Researcher: The target is an archaeal DNA polymerase beta domain protein, possibly just one domain of it. Its site spans helices, strands and a loop near the C-terminus.

Target: MQEKQSLDKLKVAVKKLREHYDVHAVILFGSRARGDYKPWSDYDLLIIADFTERYLDRIGRLLEILDLGINLEPHPYTLNEALEMLKKGSPTILDALSEGIILFESKKFEVVKKAYEELLKKGLKKSKVSYVLPEKE

Starting minibinder: MKRRVVPRSSSDFDFLLDNDEDPEVLFRRFYRRIMRFYRRRLRRARTEEEKRRLIRIVFRMLKIIFKFYLRRQ

Modelled complex:
């Protein structure tokens, strides 16, 4: 599979997502963003949007919408869910913010970026295997 | 006294859901929801290709909840 063809499919994915949802961010993360992937590795996408479905229904619908010939693994969260996951130290959110490739973002995503910056200022630490959260006030 | 350490291998489910639930109960609930998704879509599938696509999608949904279950053991 060629890198250019995969990039084109990621662009189509963003377009399709925006046709179905009010999307605030689409971020490629994981091994495909880091560059240490295998040929069979999934494309992990953080998708922040105005979802109204229960989580597994989001997954099922997105796997239907994004059936584009590459293995996309969606991580679909509302803005509030993403903020709560960030505060709890979710590796999905933290990996996306620290090493992800932003495919799309809107103004509403800025609140998540600011929250991440505050965690960094308070002492969030990242290693190859873990995040260490700062102490709560 | 100790800072909270979160393994980068942690599942999304550890952060979406209350961690107090028995993992087997939670897994069975997710499995039922996936099968309900499957049945609803299967009734609308008109071609064998649509049915095969649906099976691929369900398998990928199951992979997601199996990753969660195995990490919670």

Modeller: Every structure and binding outcome here is computed; none comes from measurement.

Researcher: The first variant puts methionine in place of binder Asp12, leucine in place of Ile57 and arginine in place of Ile64. Asp12 hydrogen-bonds to target His75, Tyr77 and Thr92; Ile57 touches target Leu63 and Glu64, and Ile64 target Ile59. What's the verdict?

Modeller: Much weaker predicted binding. Met12 loses those hydrogen bonds, Leu57 leaves target Leu63, and Arg64 swaps hydrophobic packing for a salt bridge with target Glu73. Any could contribute.

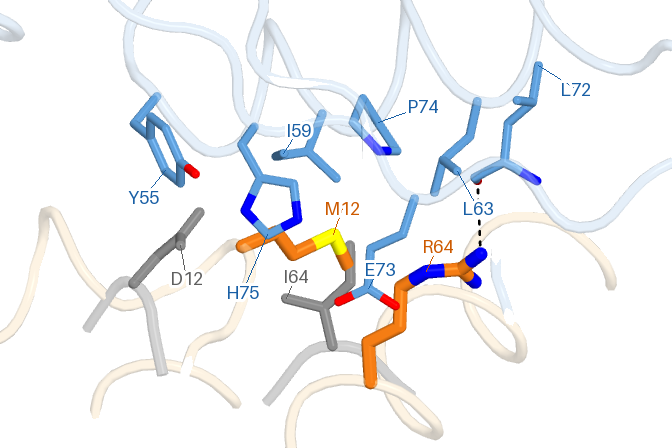
Met12 and Arg64 near target Tyr55, Ile59 and Glu73, with old side chains gray, new ones orange and target residues blue. These views use one predicted model apiece and draw its polar contacts as dashes; the discussion ignores those that don't recur across predictions.

Researcher: Asparagine in place of Arg8, tyrosine in place of Arg40, histidine in place of Arg41. Arg8 pairs with target Asp95 and Glu99, Arg40 grazes target Asp57, and Arg41 pairs with target Glu64. Does binding stay similar?

Modeller: No, predicted binding deteriorates. None of the replacements holds a steady contact, so the lost salt bridges are plausible causes.

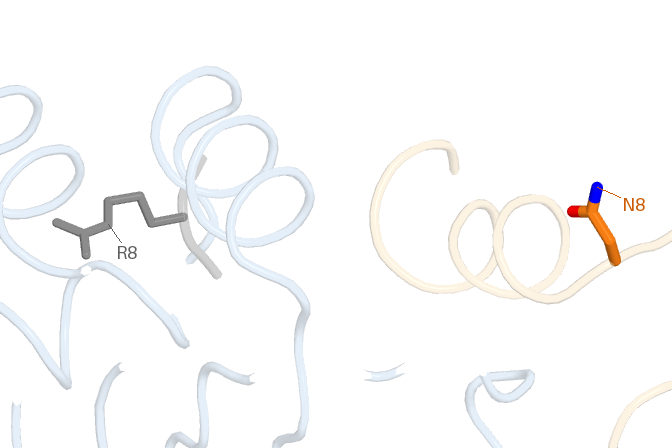
Asparagine in place of Arg8.

Researcher: Briefly, tryptophan alone in place of Arg41, the second-helix partner of target Glu64?

Modeller: It impairs modelled binding. Trp41 finds no lasting partner, and binder Phe37 leaves target Gly60. That acidic spot probably prefers a positive charge.

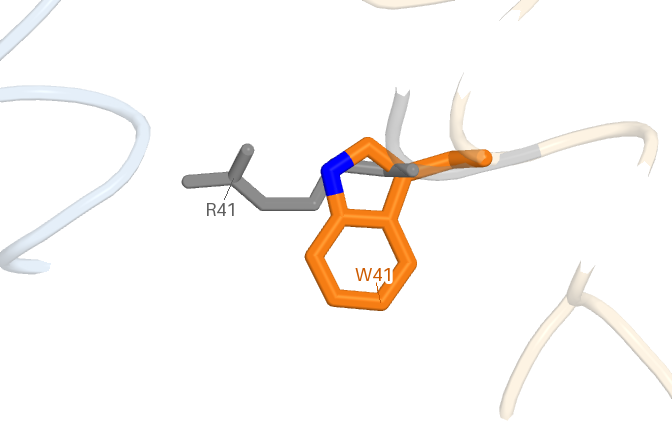
Tryptophan in place of Arg41.

Researcher: Your verdict on proline in place of Asp12, the first helix's link to target His75, Tyr77 and Thr92?

Modeller: No real predicted change. Pro12 only brushes target Tyr77, Met85 and Thr92, so the hydrogen bonds seem dispensable, at least with a compact replacement.

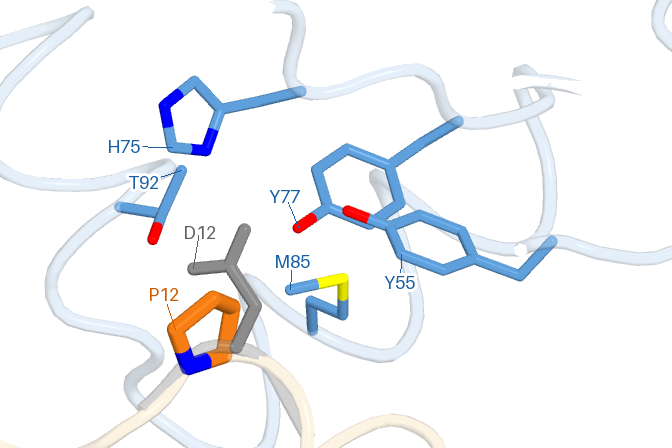
Proline in place of Asp12, near target His75, Tyr77 and Thr92.

Researcher: True or false: leucine alone in place of Ile57, which rests on target Leu63 and Glu64 from the third helix, changes little.

Modeller: False; predicted binding weakens. Leu57 keeps both partners, but binder Phe37 loses target Gly60. Perhaps the different branching disturbs nearby packing.

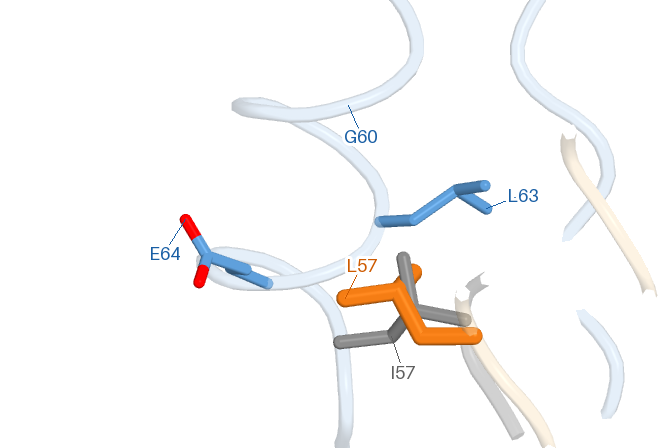
Leucine in place of Ile57, near target Gly60, Leu63 and Glu64.

Researcher: And tryptophan in place of Leu16, which lies against target Tyr55 and Tyr77?

Modeller: No appreciable predicted effect. Trp16 keeps both, hydrogen-bonds to Tyr77 and reaches target Met85, which binder Phe15 loses. The changes may cancel.

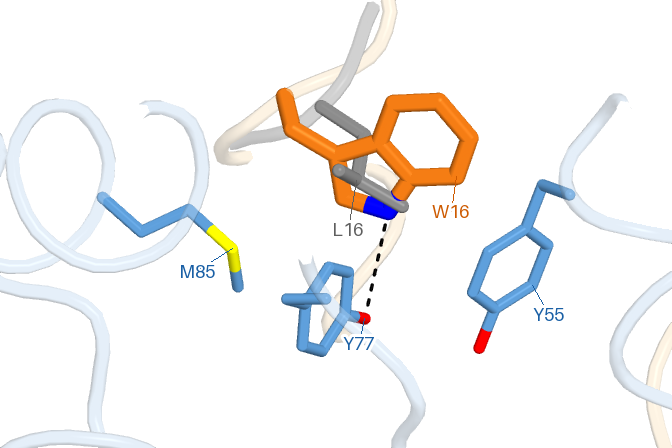
Tryptophan in place of Leu16, near target Tyr55, Tyr77 and Met85.

Researcher: What about lysine in place of Arg4? This loop residue hydrogen-bonds to the backbones of target Lys88 and Leu133.

Modeller: Favorable: stronger predicted binding, making this the current lead. Lys4 keeps its packing and backbone bond with Leu133 but drops Lys88. The contacts don't explain the gain.

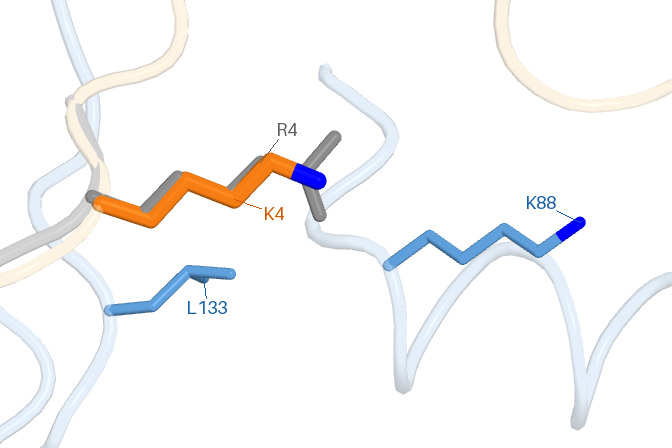
Lysine in place of Arg4, near target Lys88 and Leu133.

Researcher: Phenylalanine in place of Asp14, a first-helix residue without a steady target partner: does binding hold level?

Modeller: No, it is predicted to deteriorate. Phe14 has no partner either, but binder Asp12 shifts away from target His75 and Thr92, suggesting an indirect effect.

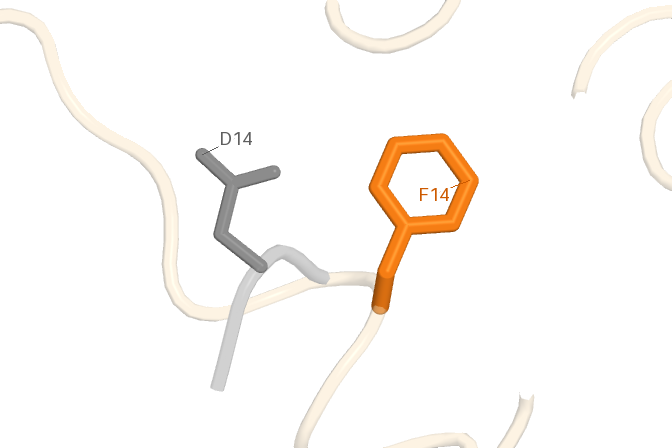
Phenylalanine in place of Asp14.

Researcher: Briefly, threonine in place of Ser10, in the loop touching target Pro91?

Modeller: Predicted binding barely moves. Thr10 still touches Pro91, and binder Lys4 gains a bond to target Lys88's backbone. The extra methyl seems merely tolerated.

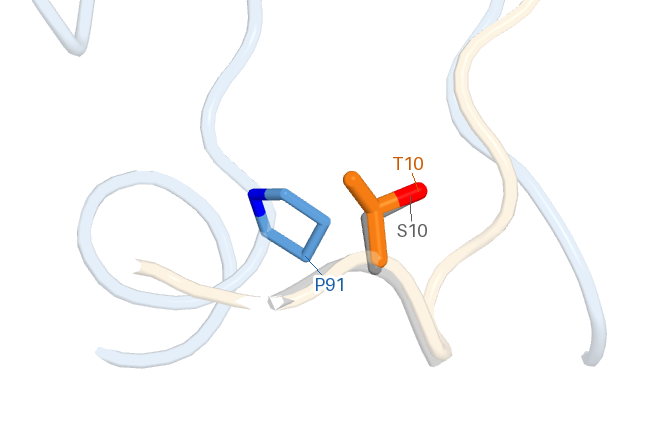
Threonine in place of Ser10, beside target Pro91.

Researcher: Lysine in place of both Arg8 and Arg60, with leucine in place of Arg33. Arg8 pairs with target Asp95 and Glu99, Arg60 bonds to target Leu72's backbone, and Arg33 meets target Arg54. The verdict?

Modeller: Weaker predicted binding. Leu33 packs against target Leu56, but Lys8 loses both salt bridges and Lys60 the hydrogen bond. Arginine's longer reach and forked tip may matter, though neither substitution is isolated.

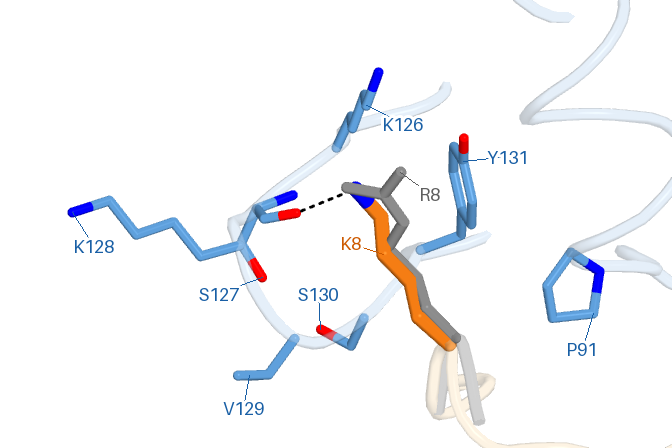
Lysine in place of Arg8, along target Lys126 to Tyr131.

Researcher: Threonine in place of Ser10, leucine in place of Phe13, valine in place of Leu17. Ser10 touches target Pro91, Phe13 target Tyr55, and Leu17 nothing consistently. True or false: little changes.

Modeller: False; predicted binding improves, and all three join Lys4 in the current lead. The partners stay the same, leaving the gain unexplained. Thr10 alone was neutral, so credit may lie with the others or the combination.

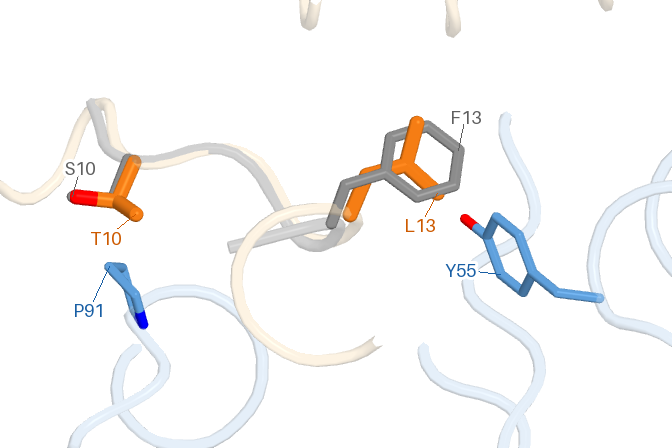
Thr10 and Leu13 near target Pro91 and Tyr55.

Researcher: Lysine in place of Arg53, which pairs with target Asp67 and bonds to target Glu64's backbone?

Modeller: No real effect on modelled binding. Lys53 retains only the salt bridge, suggesting that charge suffices here.

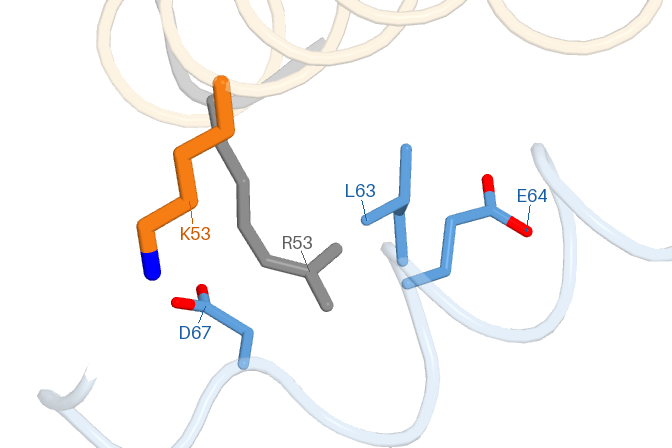
Lysine in place of Arg53, near target Glu64 and Asp67.

Researcher: Your verdict on glycine in place of Asn19, a loop residue with no stable target contact?

Modeller: Indifferent, by prediction. Gly19 makes none either, so this side chain probably contributes little.

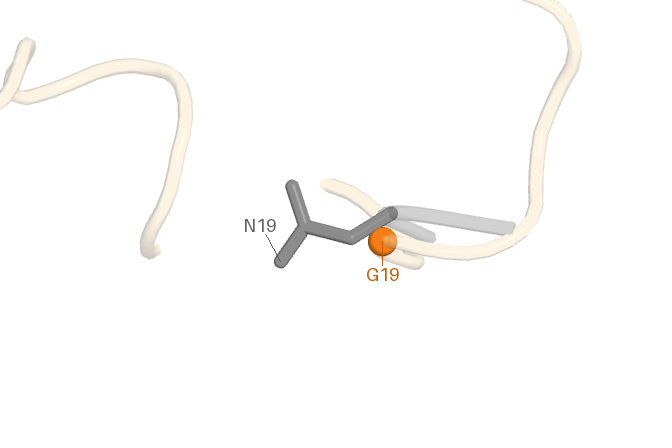
Glycine in place of Asn19.

Researcher: Tyrosine in place of Asp12, isoleucine in place of Arg33, alanine in place of Met61. Asp12 has its usual hydrogen bonds, Arg33 now pairs with target Asp57, and Met61 covers target Gly60. Is binding much the same?

Modeller: No, predicted binding falls sharply. Tyr12 trades hydrogen bonds for packing on target Tyr55, Tyr77 and Met85, Ile33 loses the salt bridge, and Ala61 uncovers Gly60. Their effects can't be separated.

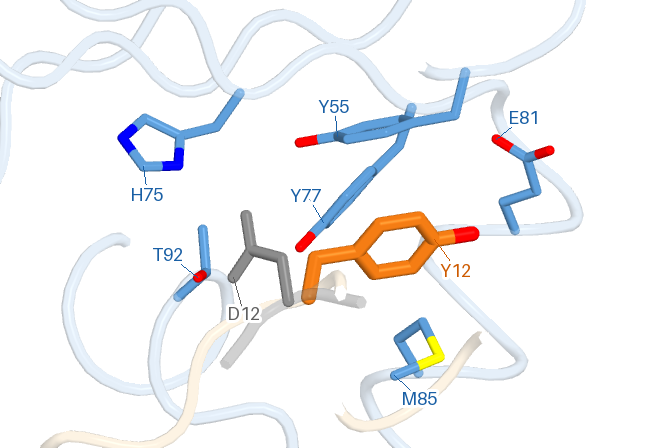
Tyrosine in place of Asp12, near target Tyr55, Tyr77 and Met85.

Researcher: Arginine in place of Asp12, valine in place of Phe15, leucine in place of Arg41. Asp12 bonds around target Tyr77, Phe15 covers target Met85 and Lys88 through Pro91, and Arg41 pairs with target Glu64. Briefly?

Modeller: Predicted binding is greatly impaired. Arg12 pairs with target Glu73, but Val15 packs only against Met85 and Leu41 cannot form a salt bridge. Lost coverage and charge pairing may both count.

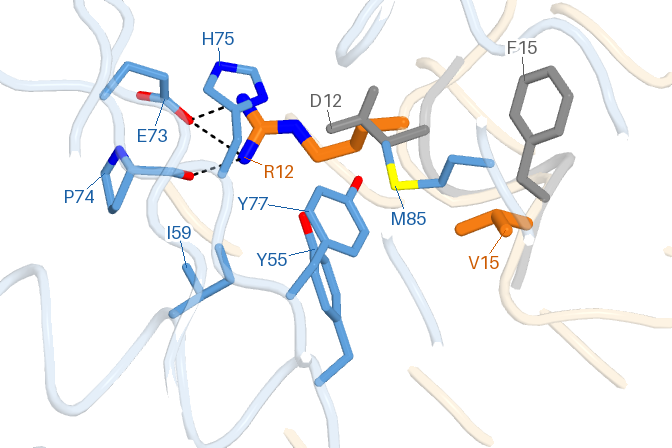
Arg12 and Val15 near target Glu73, Tyr77 and Met85.

Researcher: What's the verdict on phenylalanine in place of Asp14 in the current lead, where it still lacks a partner?

Modeller: No real predicted change. Phe14 stays unengaged, and this time binder Asp12 keeps its bonds. The earlier penalty apparently depends on the surrounding sequence.

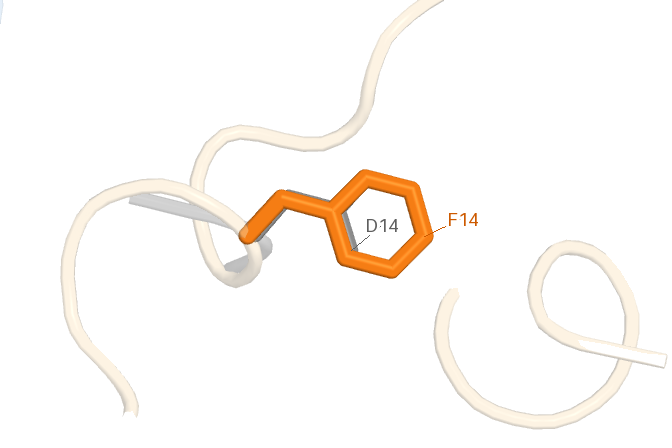
Phenylalanine in place of Asp14.

Researcher: Arginine in place of Met1, tyrosine in place of Ile34, alanine in place of Phe37. Met1 grazes target Glu135, Ile34 touches target Leu56, and Phe37 covers target Gly60 and Glu64. True or false: little changes.

Modeller: False; modelled binding is far weaker. Arg1 still only grazes, while Tyr34 and Ala37 lose their contacts. Stripping the second helix of this packing is the likely cause.

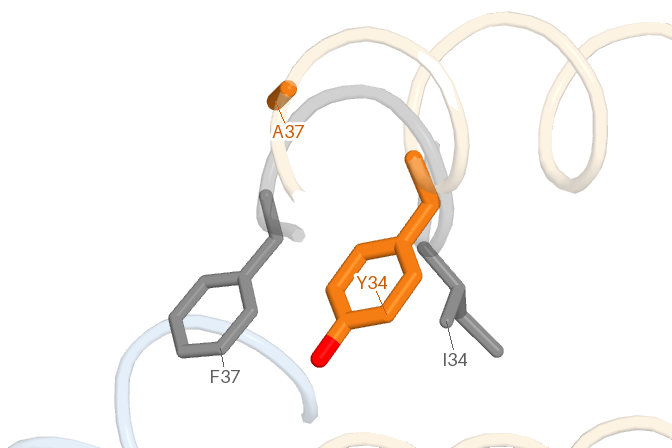
Tyrosine in place of Ile34 and alanine in place of Phe37.

Researcher: Phenylalanine in place of Val5, valine in place of Pro7, tyrosine in place of Arg41? Val5 touches target Val132, Pro7 skims target Pro91, and Arg41 pairs with target Glu64.

Modeller: They severely impair predicted binding. Phe5 and Val7 take over the backbone bonds to target Leu133 and Tyr131, suggesting the strand slips by one residue. Binder Arg3 loses its backbone partners and Tyr41 the salt bridge, so blame may be shared.

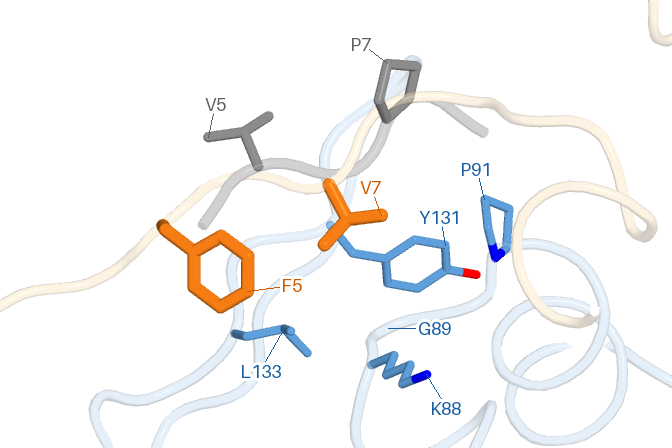
Phe5 and Val7 near target Pro91, Tyr131 and Leu133.

Researcher: Which design comes out best?

Modeller: The one carrying Lys4, Thr10, Leu13 and Val17, predicted to bind far better than the start, with a confidently modelled interface.

Final sequence: MKRKVVPRSTSDLDFLVDNDEDPEVLFRRFYRRIMRFYRRRLRRARTEEEKRRLIRIVFRMLKIIFKFYLRRQ

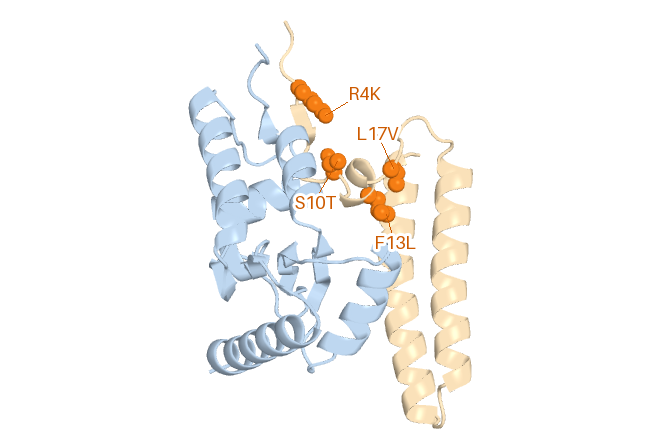
The final complex, target pale blue and binder pale orange, with changed side chains as orange spheres.

Researcher: So what does this target want?

Modeller: The predictions favor a strand in register along target Val129 to Leu133, with binder Lys4, Val6 and Arg8 supplying backbone bonds and Arg8 reaching target Asp95 and Glu99. On the binder's first helix, they favor a compact residue at 12, a broad ring at 15, and hydrophobic side chains at 13 and 16 against target Tyr55.

On the other helices, they favor binder Ile34, Phe37, Ile57, Met61 and Ile64 packing along target Leu56 to Glu64, arginine at binder 41 for target Glu64, and either arginine or lysine at binder 53 for target Asp67.

Avoid removing the charge at binder 41 or putting leucine at 57, each predicted to hurt alone. Bulk at 12, smaller residues at 15 or 37, and replacing Arg8 also look risky, though that evidence comes only from combined substitutions.